Mutating a minibinder against a DinB-like protein

An arginine stands beside a phenylalanine on one helix of a DinB-like domain-containing protein from Candidatus Thorarchaeota, placing a positive charge at the edge of a largely nonpolar surface. That surface is the target of a three-helix minibinder of 93 residues. All structures and outcomes here come from a computational model, and are plausible but untested by experiment.

Target sequence: MFEVMTAALKNSINGQHIHVDPIAALQNLTYEMASEIPGNGEHSCWHILYHIVFWQDLMLEALRGKEDVSWPKNNEPSWPNELPQDNKKWDELVQRFKLGIEEAYQSTENIESLEDLPSWPKVPVFRALMVLGQHNAYHIGEIVATRQALGFWPPSPDHKTF

Starting binder sequence: SDDDSFSEEELAMLYAFLEVMREDAESFAEDGDDGEDLFYNLVAVAVNRGMMQDILASLLESSDDESSELAEIIAEALAEFDETFARIYSRMS

In silico complex, binder last:
């Protein structure tokens, strides 16, 4: 049972059977492409991925058992003030995203505990992972839509959206 | 073995999943004040539904009575997600 529930949580994060693979959705973006805002949109892929990683990092702090995670009151701090200046800045954000997903997978080894995380009331490990998967899935969908609007989708000739 | 299909801890975890997913489905059906919020809620329900489908598929591979009973409970929960989708979608139209 725990192995089945662990696999289901991992699939909810990597998109197996449910949504696009979040890592695949970022393939072949340069910092220039990631900075473009579609004509009818408010956010570039950079803004959206920054927002994903901002919340993912906080949820991972909670999953590590940190007792005093500084939950913001709203989304304002999650939106970047500046665009990336080069591919190094963009690649660092993408790497933080990828490493966070790997850490989330490791956290599935702790789903047996139903105790609330110390800094997240009413949220044990499994529930935090559900929230992480849902939040990432929605915003990766926004990245796909942004890429489509700008003519940057698919990321490769053999990619399937879903 | 048939005697040890699921531990008390495993059953507690599955029922905790079901309880959270039902609470979230009710919240997702009722919450949201614009189209972006409603799209988020649709995606969140779809992700939870996908997890339930994976668990159901695993339970259906077993022939014991406890797996069959749990599979029925999960199948009922999946039907409730379809109603939740319809409610959210109608608010977007």
């Amino acid at each position: 049972m725990f192995e089945v529930m662990t696999a289901a949580l991992k699939n909810s994060i990597n998109g197996q059977h449910i949504h696009v693979d979040p890592i695949a959705a970022l393939q072949n973006l340069t910092y220039e492409m990631a900075s473009e805002i579609p004509g009818n949109g408010e956010h570039s892929c950079w803004h959206i991925l920054y927002h994903i990683v901002f919340w993912q990092d906080l949820m991972l702090e909670a999953l590590r058992g940190k007792e005093d995670v500084s939950w913001p009151k709203n989304n304002e701090p999650s939106w970047p003030n500046e665009l990336p200046q080069d591919n190094k800045k963009w690649d660092e954000l993408v790497q933080r995203f990828k490493l966070g997903i790997e850490e989330a997978y490791q956290s599935t080894e702790n789903i047996e505990s139903l105790e609330d995380l110390p800094s997240w009331p009413k949220v044990p490990v499994f529930r935090a992972l559900m929230v992480l998967g849902q939040h990432n899935a929605y915003h990766i969908g926004e990245i796909v839509a942004t890429r489509q609007a700008l003519g940057f989708w698919p990321p490769s000739p053999d990619h399937k959206t879903f | 073995s048939d005697d040890d299909s699921f531990s008390e801890e495993e059953l507690a975890m599955l029922y905790a999943f079901l309880e959270v997913m039902r609470e979230d489905a009710e919240s997702f059906a009722e919450d949201g004040d614009d189209g972006e919020d409603l799209f988020y809620n649709l995606v969140a329900v779809a992700v939870n539904r996908g997890m339930m489908q994976d668990i159901l598929a695993s339970l259906l591979e077993s022939s014991d009575d406890e797996s069959s009973e749990l599979a029925e409970i999960i199948a009922e929960a999946l039907a409730e997600f379809d109603e939740t989708f319809a409610r959210i979608y109608s608010r977007m139209s």

Each round mutates the incumbent, the best design so far, and is judged against it. Mutations always refer to the binder.

Round 1 makes E9D/N48E. Binder E9 rests on target F2, and N48 hydrogen-bonds to target Q134. The pair is predicted to diminish binding sharply, and no reliable pose emerges. A partly buried charge at position 48 may be responsible, although neither mutation is tested alone.

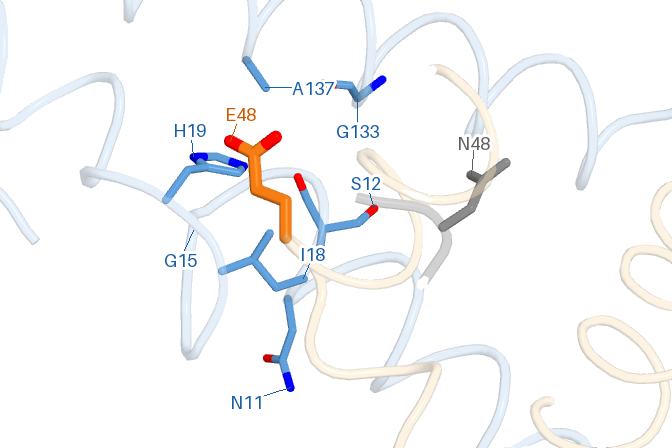
N48E overlaid on the earlier pose near target S12, I18 and A137, with the old side chain gray, the new one orange and target residues blue. Throughout, dashed lines are the polar contacts of just the one model drawn; the text goes by what most predictions agree on, which may be fewer bonds.

Round 2 tries A16L/I55E, where A16 lies against target L114 and F126, and I55 against target V4. The result is computed to be highly unfavorable. The model cannot place the binder with confidence; leucine may crowd a tight space, or glutamate may suit a nonpolar patch poorly.

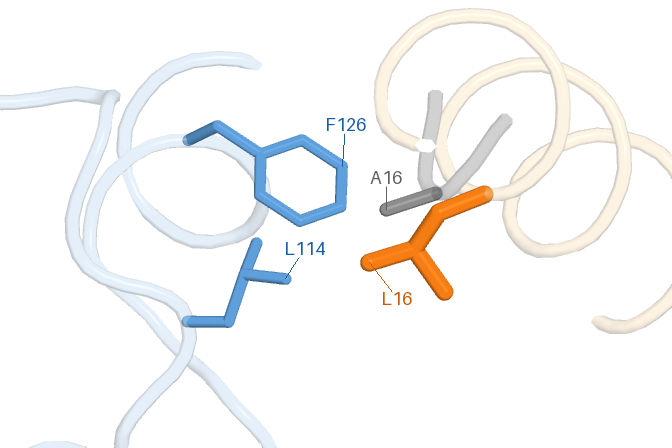
A16L beside target L114 and F126.

In round 3, N48Q/M51Y alters the partner of target Q134 and a methionine touching target A8, L9, S12 and M130. Predicted binding is greatly diminished, and the pose is uncertain. A rigid aromatic ring plausibly fails to fit where methionine can bend, though the longer amide could also contribute.

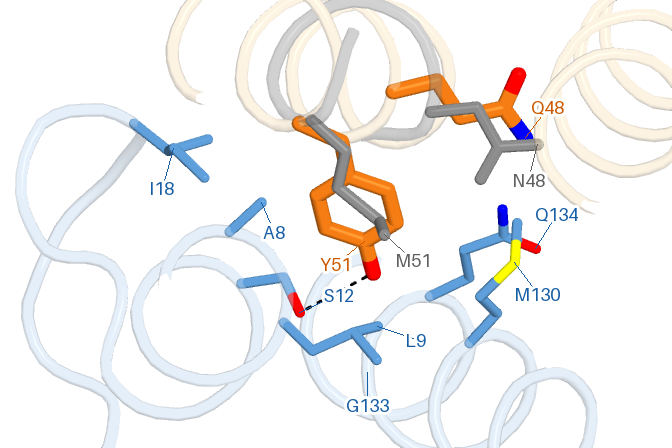
M51Y and N48Q among target A8, L9, S12, M130 and Q134.

Round 4 introduces D24I/L70I. D24 forms a salt bridge with target R127, while L70 only grazes target M1. This is computed to be strongly unfavorable. I24 merely brushes target Q134 and I70 has no lasting contact, so leaving the arginine without this charged partner is a likely cost.

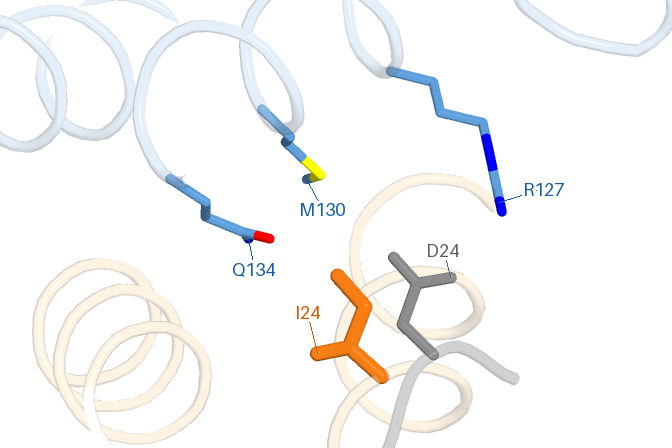
D24I near target R127, M130 and Q134.

Round 5, D24G/F28L, changes the same aspartate and a phenylalanine that skims target Q134. The mutations are predicted to diminish binding. Neither new residue holds a contact, and binder L14, A16 and M21 lose some packing, although F17 gains target M130. Besides removing the charge, glycine may loosen the first helix.

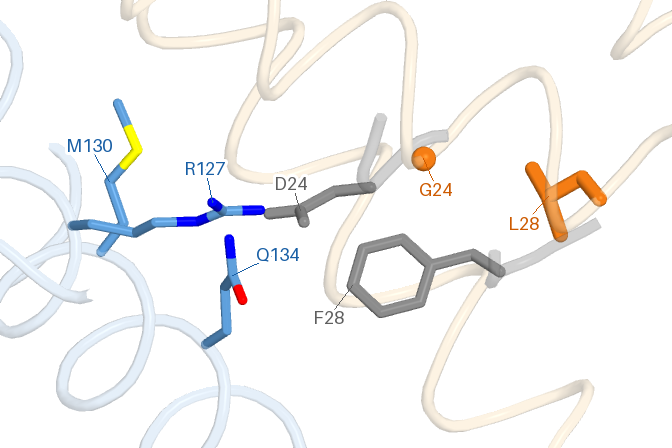
D24G and F28L with target R127, M130 and Q134.

Round 6 makes L14I/L59E. L14 sits against target M1 and M5, and L59 lightly touches M1. The computed effect is unfavorable. I14 keeps only M5 and E59 has no stable contact, suggesting that nonpolar cover of the target's first methionine is useful.

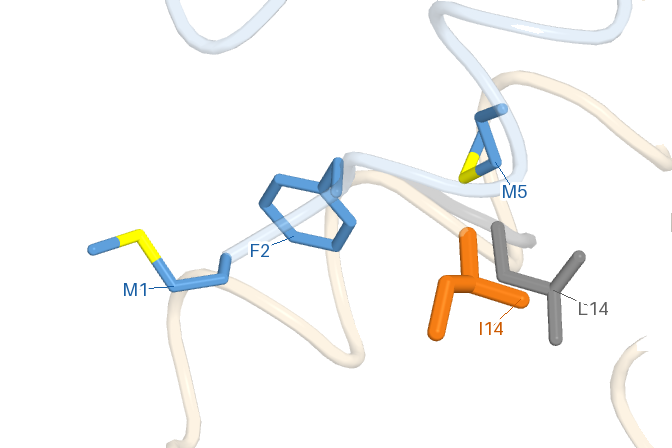
L14I beside target M1, F2 and M5.

In round 7, E36I/N48Y replaces a glutamate near the like charge of target E142, and the asparagine bonded to target Q134. Predicted binding is essentially unchanged, and the incumbent stays. I36 makes no steady contact, while Y48 keeps the hydrogen bond and lies against target M130 and Q134. Position 48 evidently has room for a ring, but any gain may be offset by losses elsewhere, including binder E23's salt bridge to target R127.

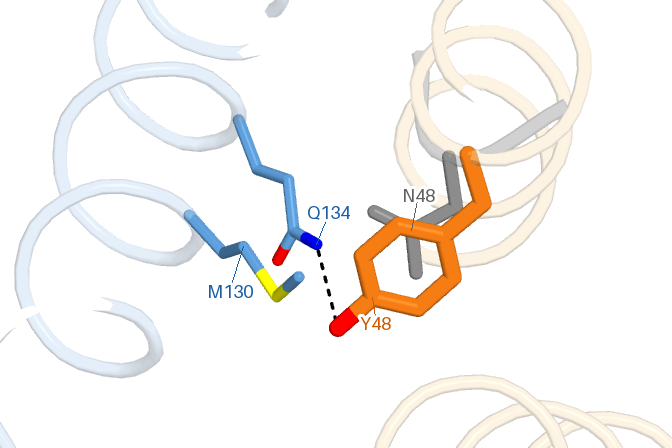
N48Y with target M130 and Q134.

Round 8 tries D24E/N48D, at the partners of target R127 and Q134 respectively. It is predicted to diminish binding severely, leaving no dependable pose. As in round 1, an acid occupies position 48, which hints that negative charge is unwelcome there; the longer side chain at 24 may also matter.

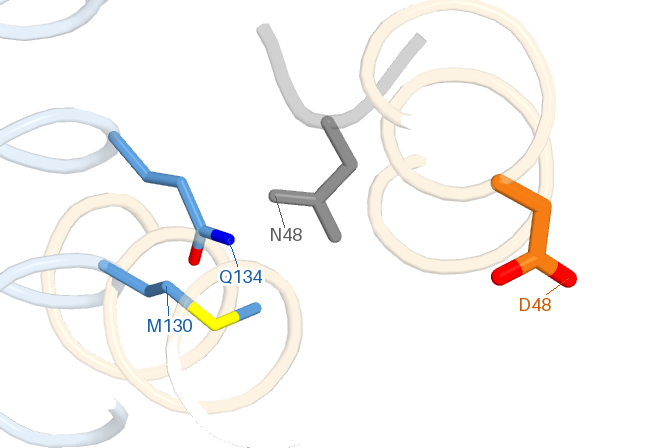
N48D overlaid on the earlier pose, beside target M130 and Q134.

Round 9 makes E9Y/E10H. Both glutamates touch target F2, and E10 also rests on target M1 and hydrogen-bonds to its backbone. The pair is computed to be very unfavorable. Y9 bonds to the backbone of target E112 and S113, but H10 retains only F2, and binder F6 and M13 lose packing. The new bonds apparently cannot replace the hold on the target's amino terminus.

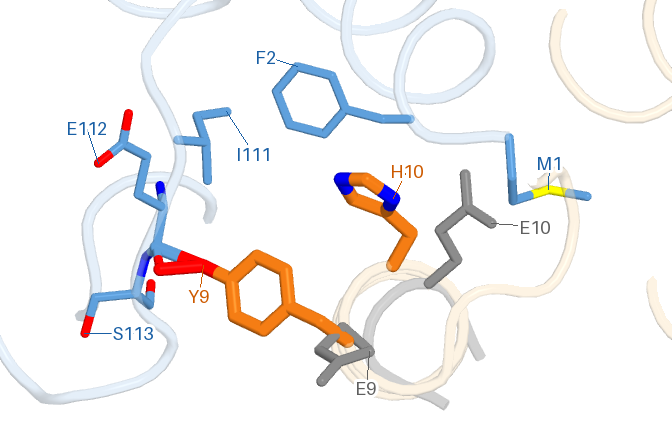
E10H and E9Y near target M1, F2, E112 and S113.

Round 10, E10S/N48S, shortens the residues that hydrogen-bond to target M1 and Q134. Modelled binding diminishes. S48 preserves its bond, whereas S10 touches M1 without bonding to it, and binder E23 loses its salt bridge. Serine at 10 is probably too short to do the glutamate's job.

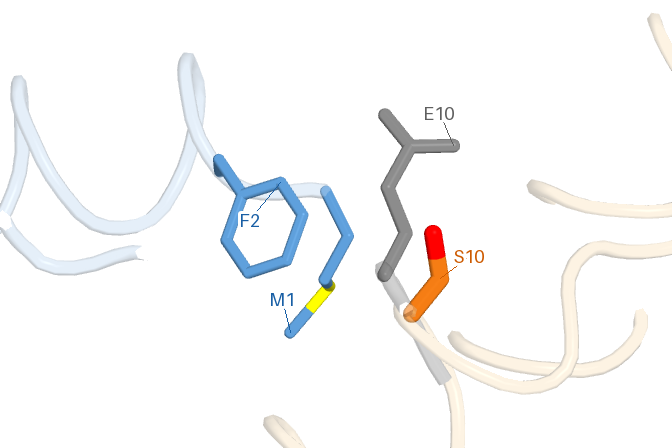
E10S beside target M1 and F2.

Round 11 applies E10P/E36L to the glutamates next to target M1 and E142. The change is computed to be unfavorable. P10 lies on target M1 and F2 without the hydrogen bond, and L36 grazes target Y138 and E142. Every replacement of E10 loses this bond and fares worse, which suggests that it matters, though each comes with a second mutation.

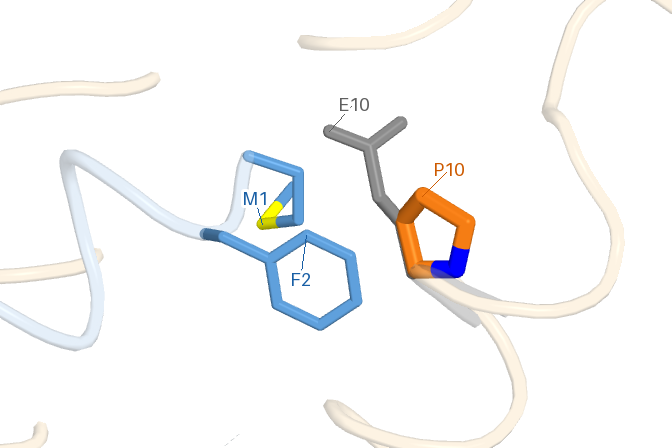
E10P beside target M1 and F2.

In round 12, F17M/F28L exchanges a ring nestled among target M5, L9 and F126, and another at the fringe of target Q134. The computed effect is neutral, so neither is kept. M17 reaches the same partners, implying that a flexible nonpolar chain can serve here. Binder D24 loses its salt bridge in this variant, so that bridge alone may not explain rounds 4 and 5.

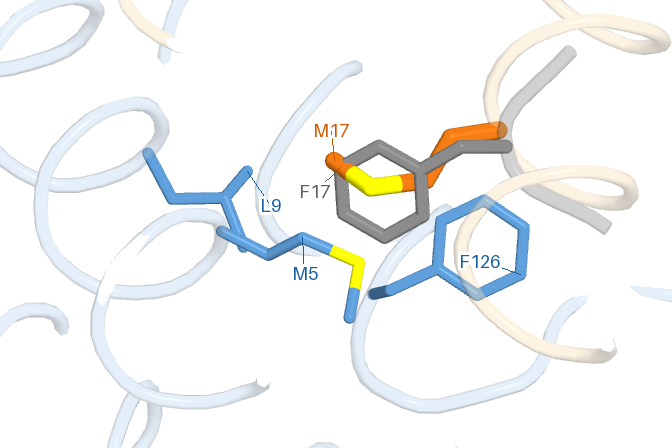
F17M among target M5, L9 and F126.

Round 13 makes M13V/F39R. M13 spreads across target F2, M5, I111, E112, L114 and F126, and F39 leans on target Y138. The pair is predicted to boost binding, and the variant replaces the starting design as incumbent. V13 gives up I111 and F126, R39 hardly reaches Y138, and binder L59 settles onto target M1. A compact valine may let the helices seat more comfortably, but the contacts do not clearly explain the gain or say which mutation supplies it.

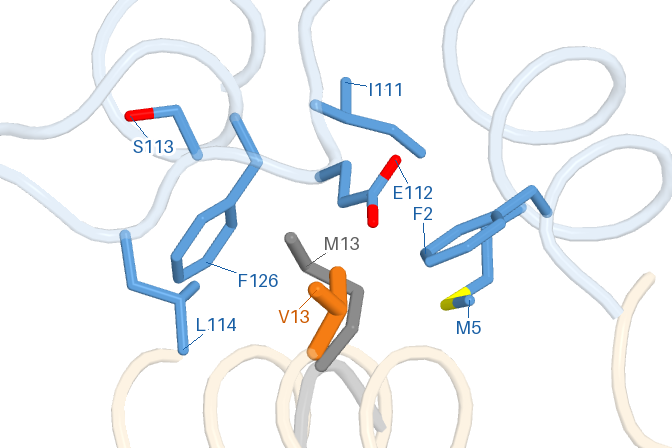
M13V amid target F2, M5, I111, E112, L114 and F126.

Round 14 adds F6L/A46R to this incumbent. F6, in a loop, touches target M1, and A46 just reaches target I18. Predicted binding holds about level, and the mutations are dropped. Both new residues keep those contacts, as might be expected at tolerant edge positions.

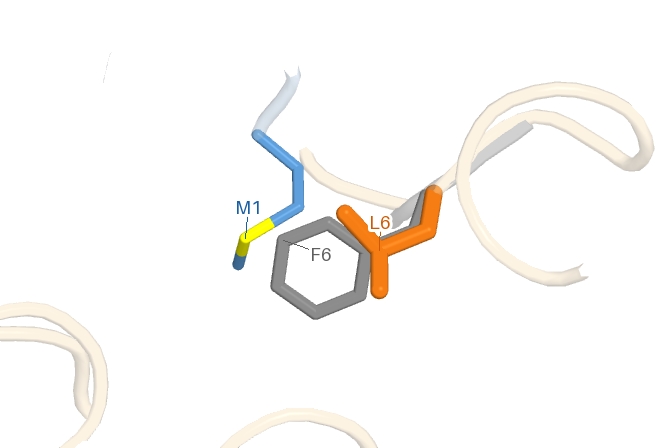
F6L beside target M1.

Round 15 tries S62Y/I74L, in a loop and the third helix, where neither residue has a persistent target contact. The outcome is computed to be neutral, leaving the incumbent in place. Y62 only skims target V4 and L74 stays out of contact, so both are probably too peripheral to matter much.

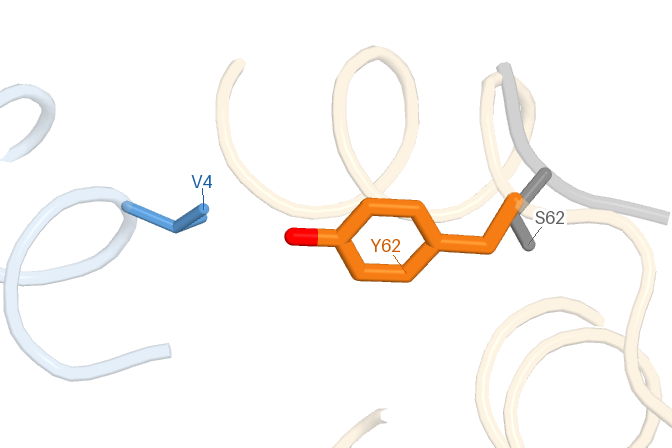
S62Y near target V4.

Round 16 makes M51I/M92L. In the incumbent, M51 lies against target A8, L9 and S12, while M92 has no steady partner on the target. The pair is computed to be favorable and is carried forward. I51 keeps A8 and S12, and L92 remains off the interface. A shorter nonpolar side chain may fit better against these small residues, but packing contacts are lost overall, and an indirect effect of L92 cannot be excluded.

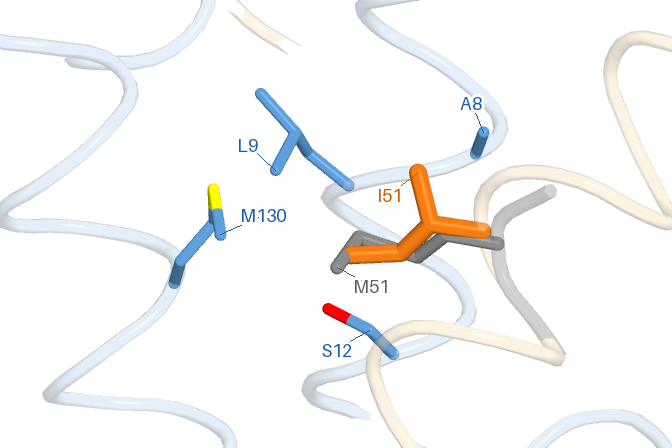
M51I with target A8, L9, S12 and M130.

The best design overall carries M13V/F39R/M51I/M92L. It is predicted to bind better than the start, with a confidently modelled interface.

Final binder sequence: SDDDSFSEEELAVLYAFLEVMREDAESFAEDGDDGEDLRYNLVAVAVNRGIMQDILASLLESSDDESSELAEIIAEALAEFDETFARIYSRLS

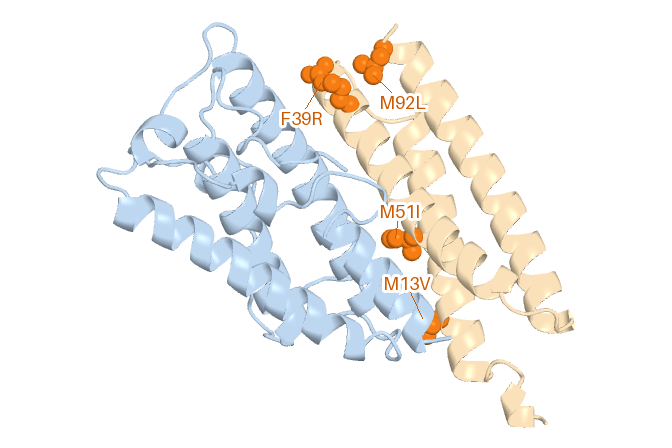
The final complex, with the target pale blue, the binder pale orange and the mutated side chains as orange spheres.

The predictions favor a binder that lays two helices across the target's nonpolar surface. On the first, positions 13, 14, 16, 17, 20 and 21 supply nonpolar side chains for target F2, M5, L9, L114, F126 and M130, with phenylalanine or methionine serving at 17. On the second, Y40 and V43 cover target Y138, and positions 51, 55 and 59 follow the target's first helix to its amino terminus. The best design has compact, branched residues at 13 and 51, though neither is tested in isolation.

Around this core, the predictions favor glutamate at 10 for the target's amino-terminal backbone, aspartate at 24 opposite target R127, and an uncharged hydrogen-bonding residue at 48 for target Q134. With the caution that all mutations come in pairs, they argue against replacing E10 or D24, placing acids at 48, 55 or 59, and adding bulk at 16 or 51.